# Fitting a helical minibinder to a charged toxin surface

The target, a toxin from Gammaproteobacteria, posed a problem of mixed chemistry. Its binding site put arginines on one side and acidic residues on the other, with nonpolar side chains scattered between them. Covering such a surface means pushing water away from charged groups, which is costly unless they find new partners.

Target sequence: MPVRPIRLSPAAATDLRKIRQYTVEQWGLEQWLRYSDELDRRFEQLSKNPALGPVRDEIRPSLRSVPMGSHIVWYRMRVEDLEIVRVLHATMDPKMRL

Starting minibinder, 80 residues long: MKKLSKEERKRLLREAKHSKRRLRRALKQLIYAIKKAEEEEEEEEDEEEEEEKKEKKLSYYSWFLILYEDFIDIVKALFN

Modelled complex:
């Protein structure tokens, strides 16, 4: 199966930088590094199997989601890549954020 | 500012090695994405397609940059 490179939307990049800043402030650099490593593994999993998460068309067409720690990774399959659209805390309302 | 214990220093050195491996892998993916985008530029283009390609190229950079900053932060911690 073709492997799609991961691409962060600008909003997803902002999400991850905020998560990074908060995690480092609250629990330190090593906790962020562990979480970042788990993110990397999830991104690799999605790159190899983009259909892993269920389709969430009720929120946006072609949008899919998978859990990641206390967050939800919102993504879309694109022709040439796998777009990470948002990374939101699991308690957030996706309709208000997407 | 706290001085690192010997145990903390050892853990950070292991994290630096792991971070370097992740960066190397991410760099390979970034180079691949750049080359693929250059192949698309050899086809016909208009202003709208060109702007979309530019934005897409910049988007591939984001995760690599975060990983790069992580490596730098580990190195800074080792020298402080």
């Amino acid at each position: 199966m073709p492997v799609r490179p991961i691409r962060l939307s600008p909003a997803a990049a902002t999400d991850l930088r905020k998560i990074r800043q908060y995690t480092v402030e609250q629990w330190g650099l090593e906790q962020w590094l562990r979480y970042s490593d788990e993110l990397d593994r999830r991104f690799e999993q999605l790159s190899k199997n983009p259909a892993l998460g269920p389709v969430r068309d009720e929120i946006r067409p072609s949008l899919r989601s998978v859990p990641m720690g206390s967050h939800i990774v919102w993504y879309r399959m694109r022709v040439e890549d796998l777009e990470i659209v948002r990374v939101l805390h699991a308690t957030m309302d996706p309709k208000m954020r997407l | 500012m706290k001085k690192l214990s010997k145990e903390e220093r050892k853990r950070l050195l292991r994290e630096a090695k792991h971070s370097k491996r992740r960066l190397r892998r991410a760099l390979k993916q970034l180079i691949y994405a750049i080359k693929k985008a250059e192949e698309e530029e050899e086809e016909e283009e208009d202003e709208e397609e060109e702007e979309e390609k530019k934005e897409k190229k910049l988007s591939y950079y984001s995760w690599f940059l975060i990983l790069y900053e992580d490596f730098i932060d580990i190195v800074k911690a080792l020298f402080n």

The binder met the site with two helices, the first mainly facing the acidic residues and the second running past the arginines. Each trial made one or more replacements in the working design, meaning the best one up to that point. All structures and effects came from comparing computed models, and none was measured.

## Trial 1: Position 59

When introduced into this binder, serine 59 to methionine was predicted to impair binding. Ser59, on the second helix, lay against target Arg7, and methionine extended that contact to Leu8, Ser9 and Pro10. The wider reach did not explain the loss, and serine stayed.

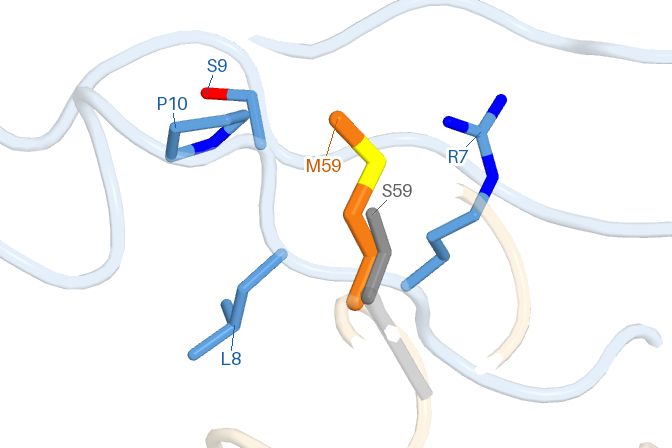
Serine 59 to methionine beside target Arg7, Leu8, Ser9 and Pro10, with the old side chain gray, the new one orange and target residues blue. Only one of the repeated predictions is pictured each time, with dashes for its possible hydrogen bonds; the text follows the consensus of the predictions, so the two can differ.

## Trial 2: Positions 22, 36, 69 and 70

With arginine 22 to lysine, lysine 36 to glutamate, glutamate 69 to isoleucine and aspartate 70 to glutamine, predicted engagement fell sharply. The variant could not be placed reliably on the target.

Binder Glu69 and Asp70 had formed salt bridges, pairings of opposite charges, with target Arg17 and Arg20. Neutralizing them was a plausible cause, though the combined replacements left that uncertain.

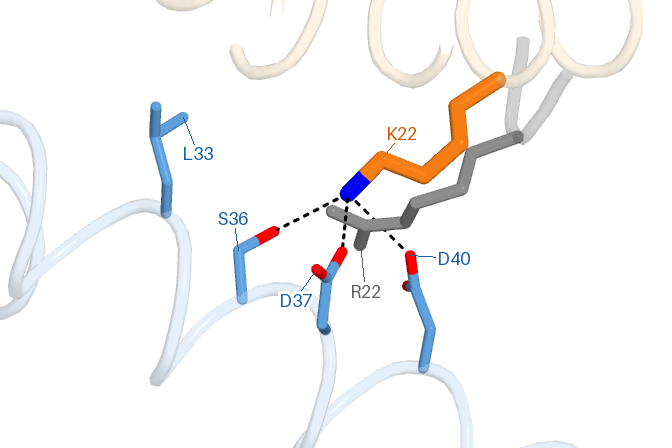
Arginine 22 to lysine near target Leu33, Ser36, Asp37 and Asp40.

## Trial 3: Position 22

The arginine 22 to lysine replacement, made alone, boosted predicted affinity. From the first helix, Arg22 had hydrogen-bonded to target Ser36 and paired with Asp37 and Asp40. Lysine kept the Asp37 salt bridge and rested against Asp40, while binder Asp70 gained a hydrogen bond to target Ser36.

The slimmer cation may have suited the acidic patch while freeing that serine for another partner. Lys22 entered the working design.

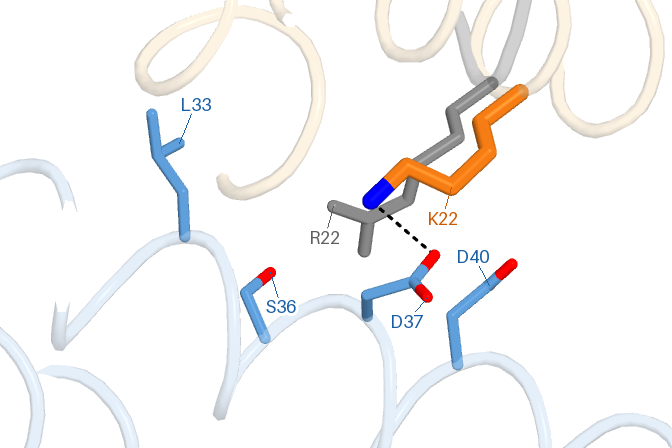
Arginine 22 to lysine with target Leu33, Ser36, Asp37 and Asp40.

## Trial 4: Position 74

The predicted effect of isoleucine 74 to phenylalanine, judged against the working design, was a large reduction in binding. Both side chains met target Leu33 from late in the second helix, so the contacts offered no explanation. The rigid ring may have fitted less well than the branched chain.

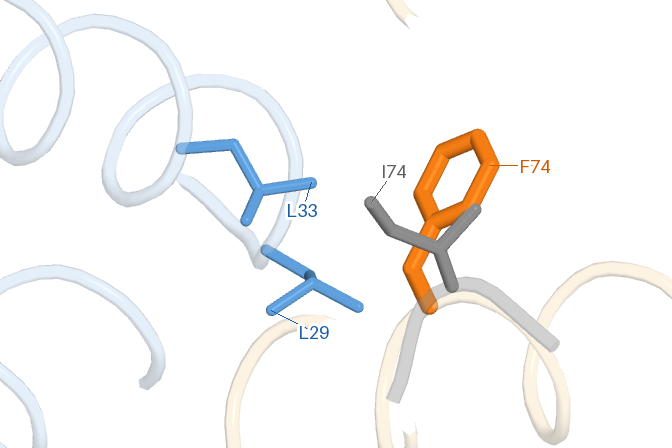
Isoleucine 74 to phenylalanine beside target Leu29 and Leu33.

## Trial 5: Position 52

Introducing glutamate 52 to aspartate had essentially no effect on predicted binding. Neither acid made a lasting contact with the target from this second-helix position. A backbone hydrogen bond appeared between binder Ser59 and target Leu8 without evident benefit, and the replacement was not kept.

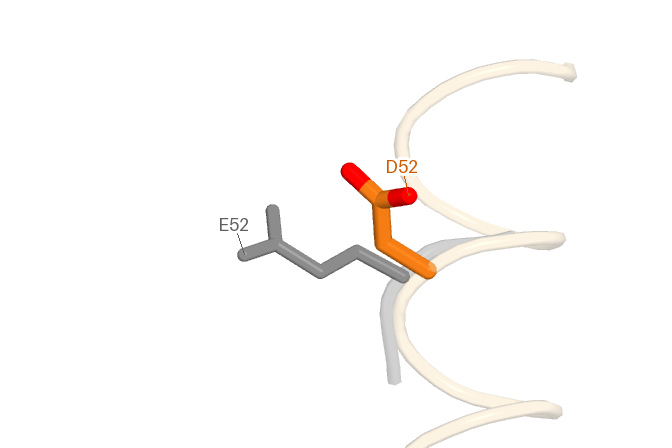
Glutamate 52 to aspartate, with no target residue close enough to draw.

## Trial 6: Positions 40, 60, 65 and 69

After glutamate 40 to arginine, tyrosine 60 to histidine, leucine 65 to arginine and glutamate 69 to glutamine, modelled engagement was greatly reduced. No dependable bound arrangement emerged.

Binder Tyr60 had nestled against target Pro5 and Arg7 and hydrogen-bonded to Asp81. The replacements also put a positive charge near target Arg17 while removing its partner, binder Glu69. Either disturbance could have contributed.

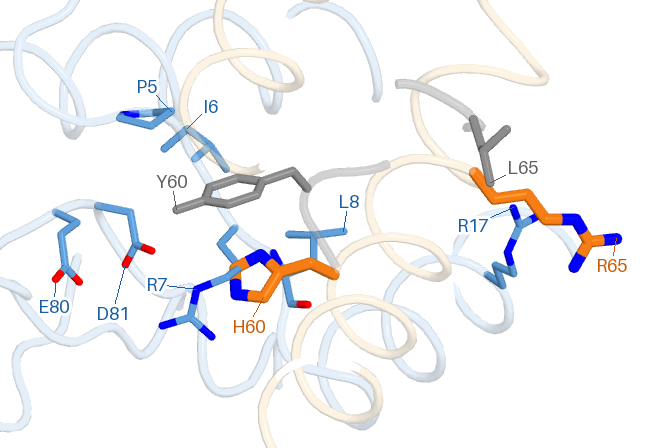
Tyrosine 60 to histidine and leucine 65 to arginine, laid onto the earlier pose near target Pro5, Arg7, Arg17 and Asp81.

## Trial 7: Positions 22, 60, 67 and 74

Together, lysine 22 to isoleucine, tyrosine 60 to methionine, leucine 67 to glutamine and isoleucine 74 to threonine severely compromised predicted affinity. The modelled complex was too uncertain for new contacts to be read. Chemically, binder Ile22 could not preserve the salt bridge to target Asp37, and binder Thr74 offered less nonpolar surface to target Leu33, but neither was tested alone.

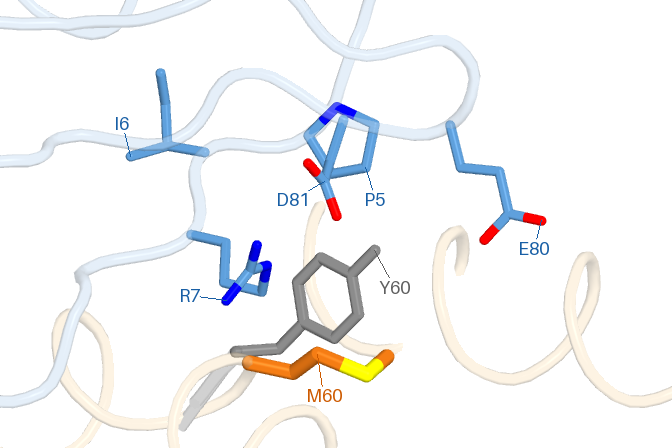
Tyrosine 60 to methionine near target Pro5, Arg7 and Asp81.

## Trial 8: Positions 15, 25, 29 and 40

The computed effect of glutamate 15 to aspartate, arginine 25 to leucine, glutamine 29 to leucine and glutamate 40 to isoleucine was a steep loss of binding. Binder residue 15 left target Leu33 and sat near the like charge of Glu30. The new leucines gave up salt bridges to target Asp40 and Glu44 and a hydrogen bond to Glu44. Taken together, the first helix probably became a poorer match for the acidic face.

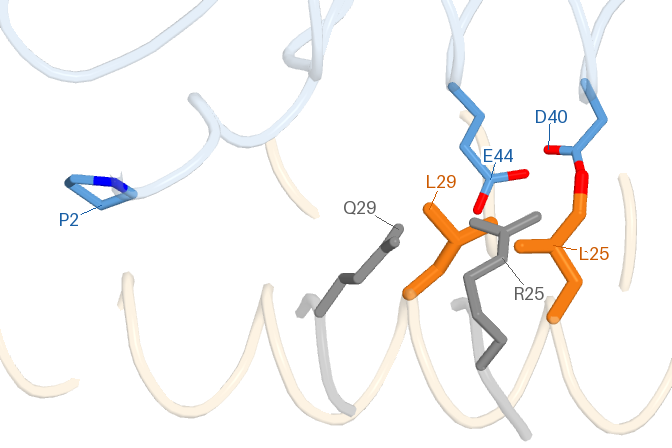
Arginine 25 to leucine and glutamine 29 to leucine with target Pro2, Asp40 and Glu44.

## Trial 9: Positions 18, 62, 63 and 65

When introduced together, histidine 18 to aspartate, serine 62 to threonine, tryptophan 63 to arginine and leucine 65 to isoleucine were predicted to impair binding greatly. Trp63, midway along the second helix, had lain among target Leu8, Leu16, Leu39 and Phe43. Arginine paired with target Asp40 but reached only Leu8 of that nonpolar cluster.

Binder residue 18 also lost its hydrogen bond to target Asp37. The new salt bridge apparently could not cover these losses.

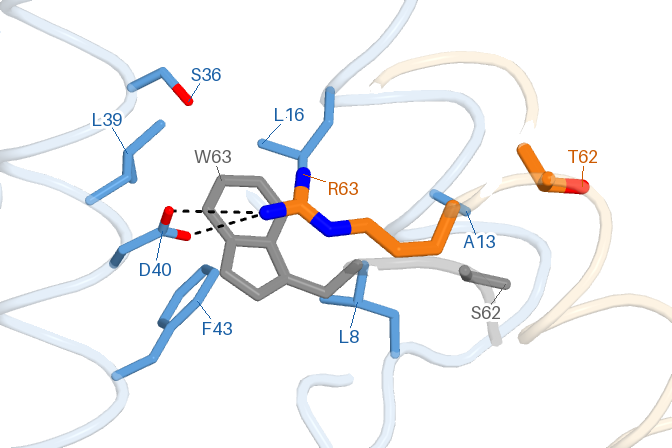
Tryptophan 63 to arginine and serine 62 to threonine among target Leu8, Ala13, Leu16, Leu39, Asp40 and Phe43.

## Trial 10: Position 32

With tyrosine 32 to asparagine, predicted engagement dropped below that of the working design. This first-helix tyrosine had only grazed target Met1, and asparagine found no regular partner. So small a contact explained little, although asparagine's low preference for helices might have mattered.

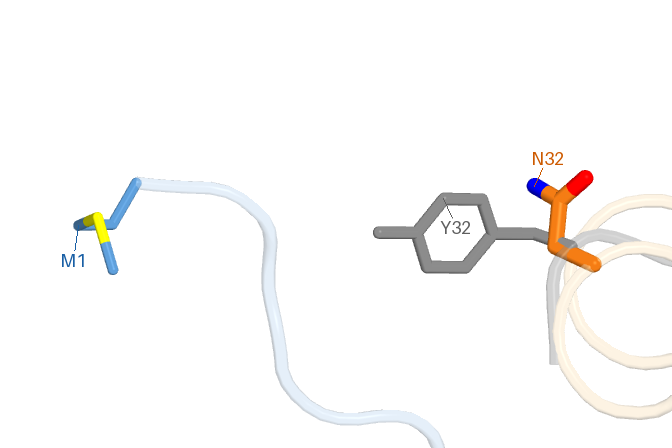
Tyrosine 32 to asparagine near target Met1.

## Trial 11: Positions 15, 62, 66 and 69

The replacements glutamate 15 to aspartate, serine 62 to methionine, isoleucine 66 to phenylalanine and glutamate 69 to aspartate badly compromised modelled affinity. Binder Phe66 spread across target Leu16, Arg17, Arg20 and Trp32, but binder Asp69 paired with Arg20 in place of Arg17. On the first helix, Asp15 approached target Asp37, which lost its contact with binder His18. The disturbed polar pairings may have outweighed the extra packing.

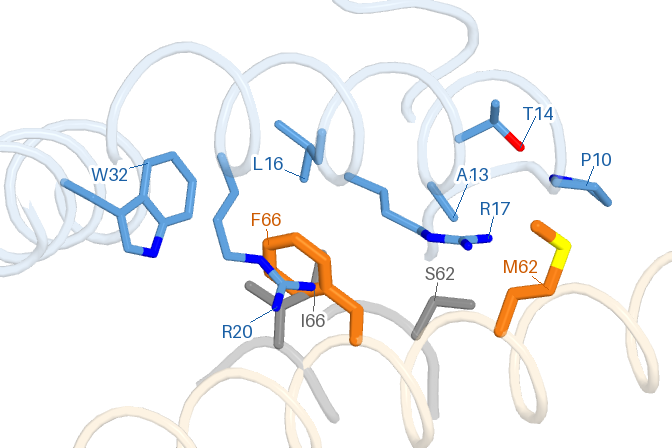
Isoleucine 66 to phenylalanine and serine 62 to methionine with target Pro10, Ala13, Leu16, Arg17, Arg20 and Trp32.

## Trial 12: Positions 60, 62, 63 and 73

Judged against the working design, tyrosine 60 to lysine, serine 62 to leucine, tryptophan 63 to glutamine and aspartate 73 to glycine brought a large reduction in predicted binding. The binder shifted on the target. Most contacts made by its Tyr60 and Trp63 vanished, as did the salt bridge from its Asp73 to target Arg20. Glycine may also have loosened the second helix.

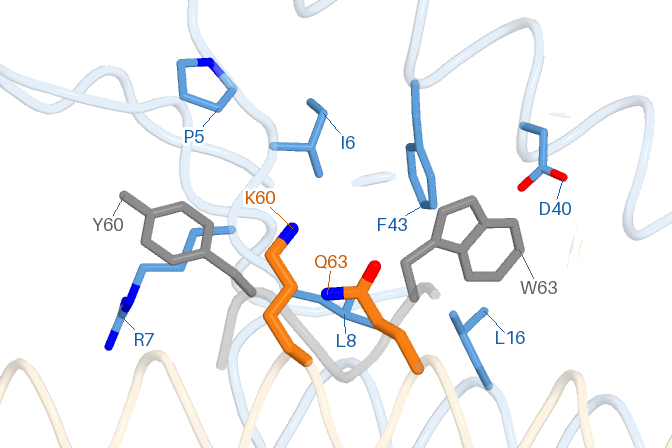
Tryptophan 63 to glutamine and tyrosine 60 to lysine near target Pro5, Arg7, Leu8, Leu16, Asp40 and Phe43.

## Trial 13: Position 11

Introduced alone, arginine 11 to asparagine had no appreciable effect on computed binding. A salt bridge from early in the first helix to target Glu30 dwindled to a glancing contact, suggesting that this peripheral pair contributed little. Arg11 stayed in the working design.

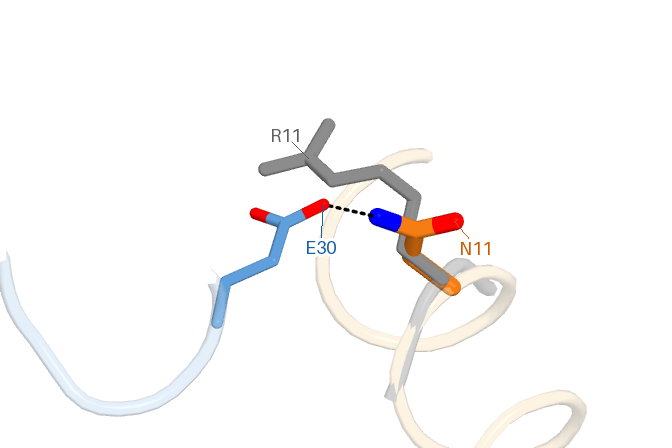
Arginine 11 to asparagine beside target Glu30.

## Trial 14: Positions 18, 60, 63 and 73

After histidine 18 to lysine, tyrosine 60 to lysine, tryptophan 63 to glutamine and aspartate 73 to glycine, predicted engagement was far lower. Binder Lys18 formed a salt bridge with target Asp37, but binder Lys60 faced the like charge of target Arg7, and the pose moved again. The replacements at 60, 63 and 73, shared with trial 12, were the likely cause as a group.

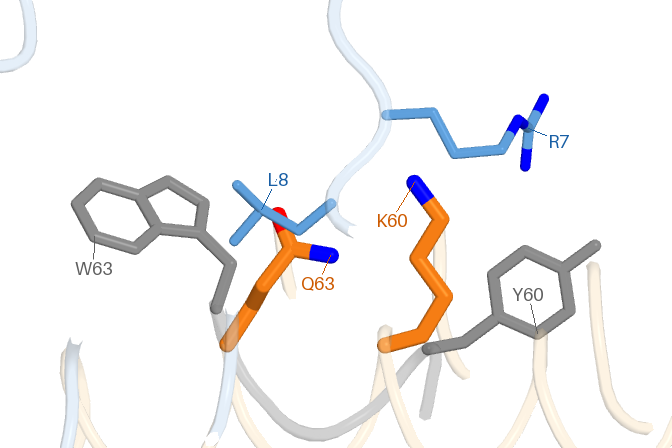
Tryptophan 63 to glutamine and tyrosine 60 to lysine near target Arg7 and Leu8, with the old binder laid onto the new pose.

## Trial 15: Positions 18, 25, 40 and 67

The combination of histidine 18 to phenylalanine, arginine 25 to lysine, glutamate 40 to asparagine and leucine 67 to tyrosine left predicted affinity about the same. Binder residues 18 and 25 let go of the target, while Tyr67 and Lys22 gained a hydrogen bond and a salt bridge, respectively, to target Asp40. Either gains balanced losses or the lost contacts mattered little. None of these replacements was kept.

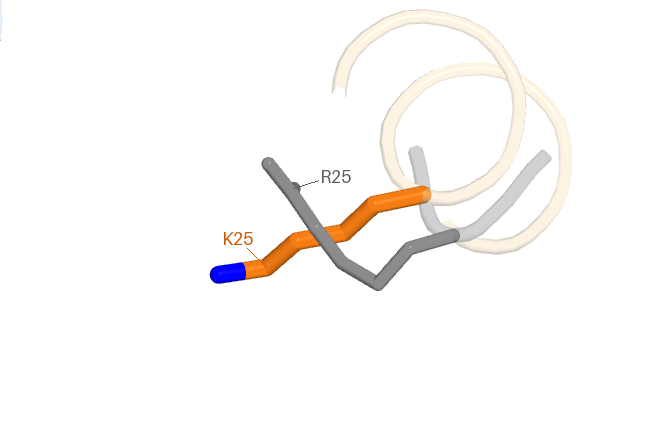
Arginine 25 to lysine, with the old binder laid onto the new pose and no target residue close enough to draw.

## Trial 16: Positions 15, 18, 52 and 62

The predicted effect of glutamate 15 to phenylalanine, histidine 18 to lysine, glutamate 52 to aspartate and serine 62 to leucine was an improvement in binding. Binder Phe15 lay across target Glu30, Leu33 and Arg34, replacing an acid beside an acidic face. Binder Lys18 paired with target Asp37, and binder Leu62 covered target Pro10 and Ala13, whereas serine had met Leu8.

All four entered the working design. Better matching of charge and nonpolar surface probably helped, but no single replacement could be credited: Asp52 had been neutral alone, and Lys18 and Leu62 had each appeared in much poorer variants.

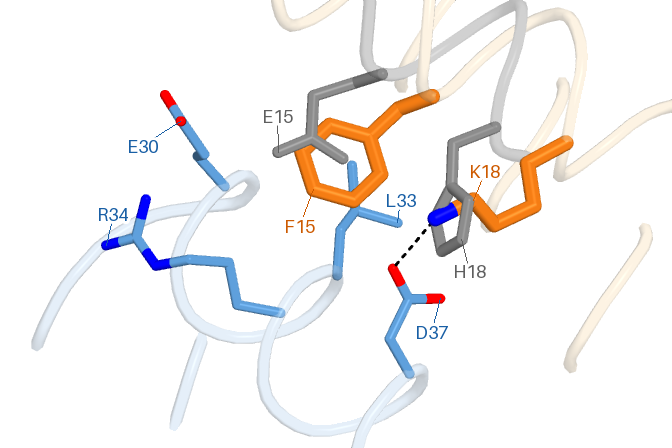
Glutamate 15 to phenylalanine and histidine 18 to lysine with target Glu30, Leu33, Arg34 and Asp37.

## Trial 17: Position 37

When introduced into this binder, alanine 37 to leucine was predicted to impair binding. Neither side chain engaged the target consistently from this first-helix position, so the contacts left the result unexplained. Alanine stayed.

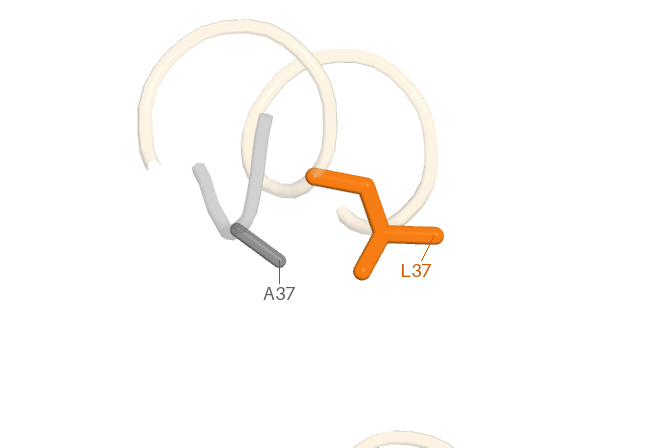
Alanine 37 to leucine, with no target residue close enough to draw.

## What this target wants from a binder

The best design came from trial 16, carrying Phe15, Lys18, Asp52 and Leu62 along with Lys22 from trial 3. Its interface was confidently modelled, and it was predicted to bind better than the start.

Final sequence: MKKLSKEERKRLLRFAKKSKRKLRRALKQLIYAIKKAEEEEEEEEDEEEEEDKKEKKLSYYLWFLILYEDFIDIVKALFN

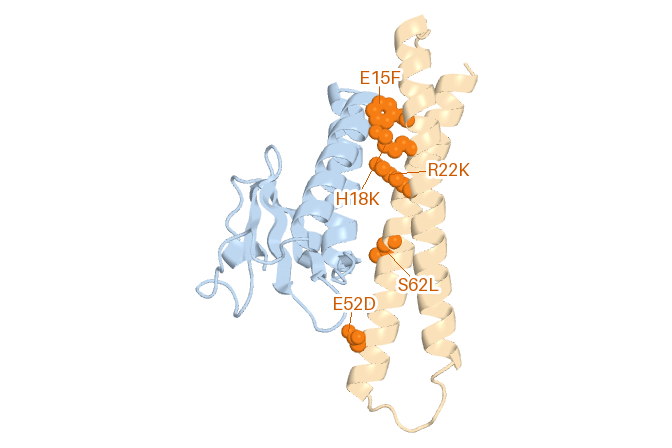
The whole final complex, with the target pale blue, the binder pale orange and side chains that differ from the start as orange spheres.

On the binder's first helix, the predictions favored lysine at 22, facing target Asp37 and Asp40, the only gain traced to a single replacement. As part of a group, they also favored lysine at 18 and phenylalanine at 15, over target Asp37 and Leu33.

On the second helix, the favored design placed Ser59 and Tyr60 against target Arg7, Leu62 and Ile66 around target Ala13, Trp63 on target Leu8, and Ile74 on target Leu33. Its acids at 69, 70 and 73 answered target Arg17 and Arg20. Apart from positions 59 and 74, the support for these choices came from combined replacements.

The predictions argued against methionine at 59, phenylalanine at 74, asparagine at 32 and leucine at 37, and against combinations that stripped away Tyr60, Trp63 or those second-helix acids. Overall, they favored well-fitted nonpolar side chains flanked by complementary charges, and simply touching more of the target was no assurance of a gain.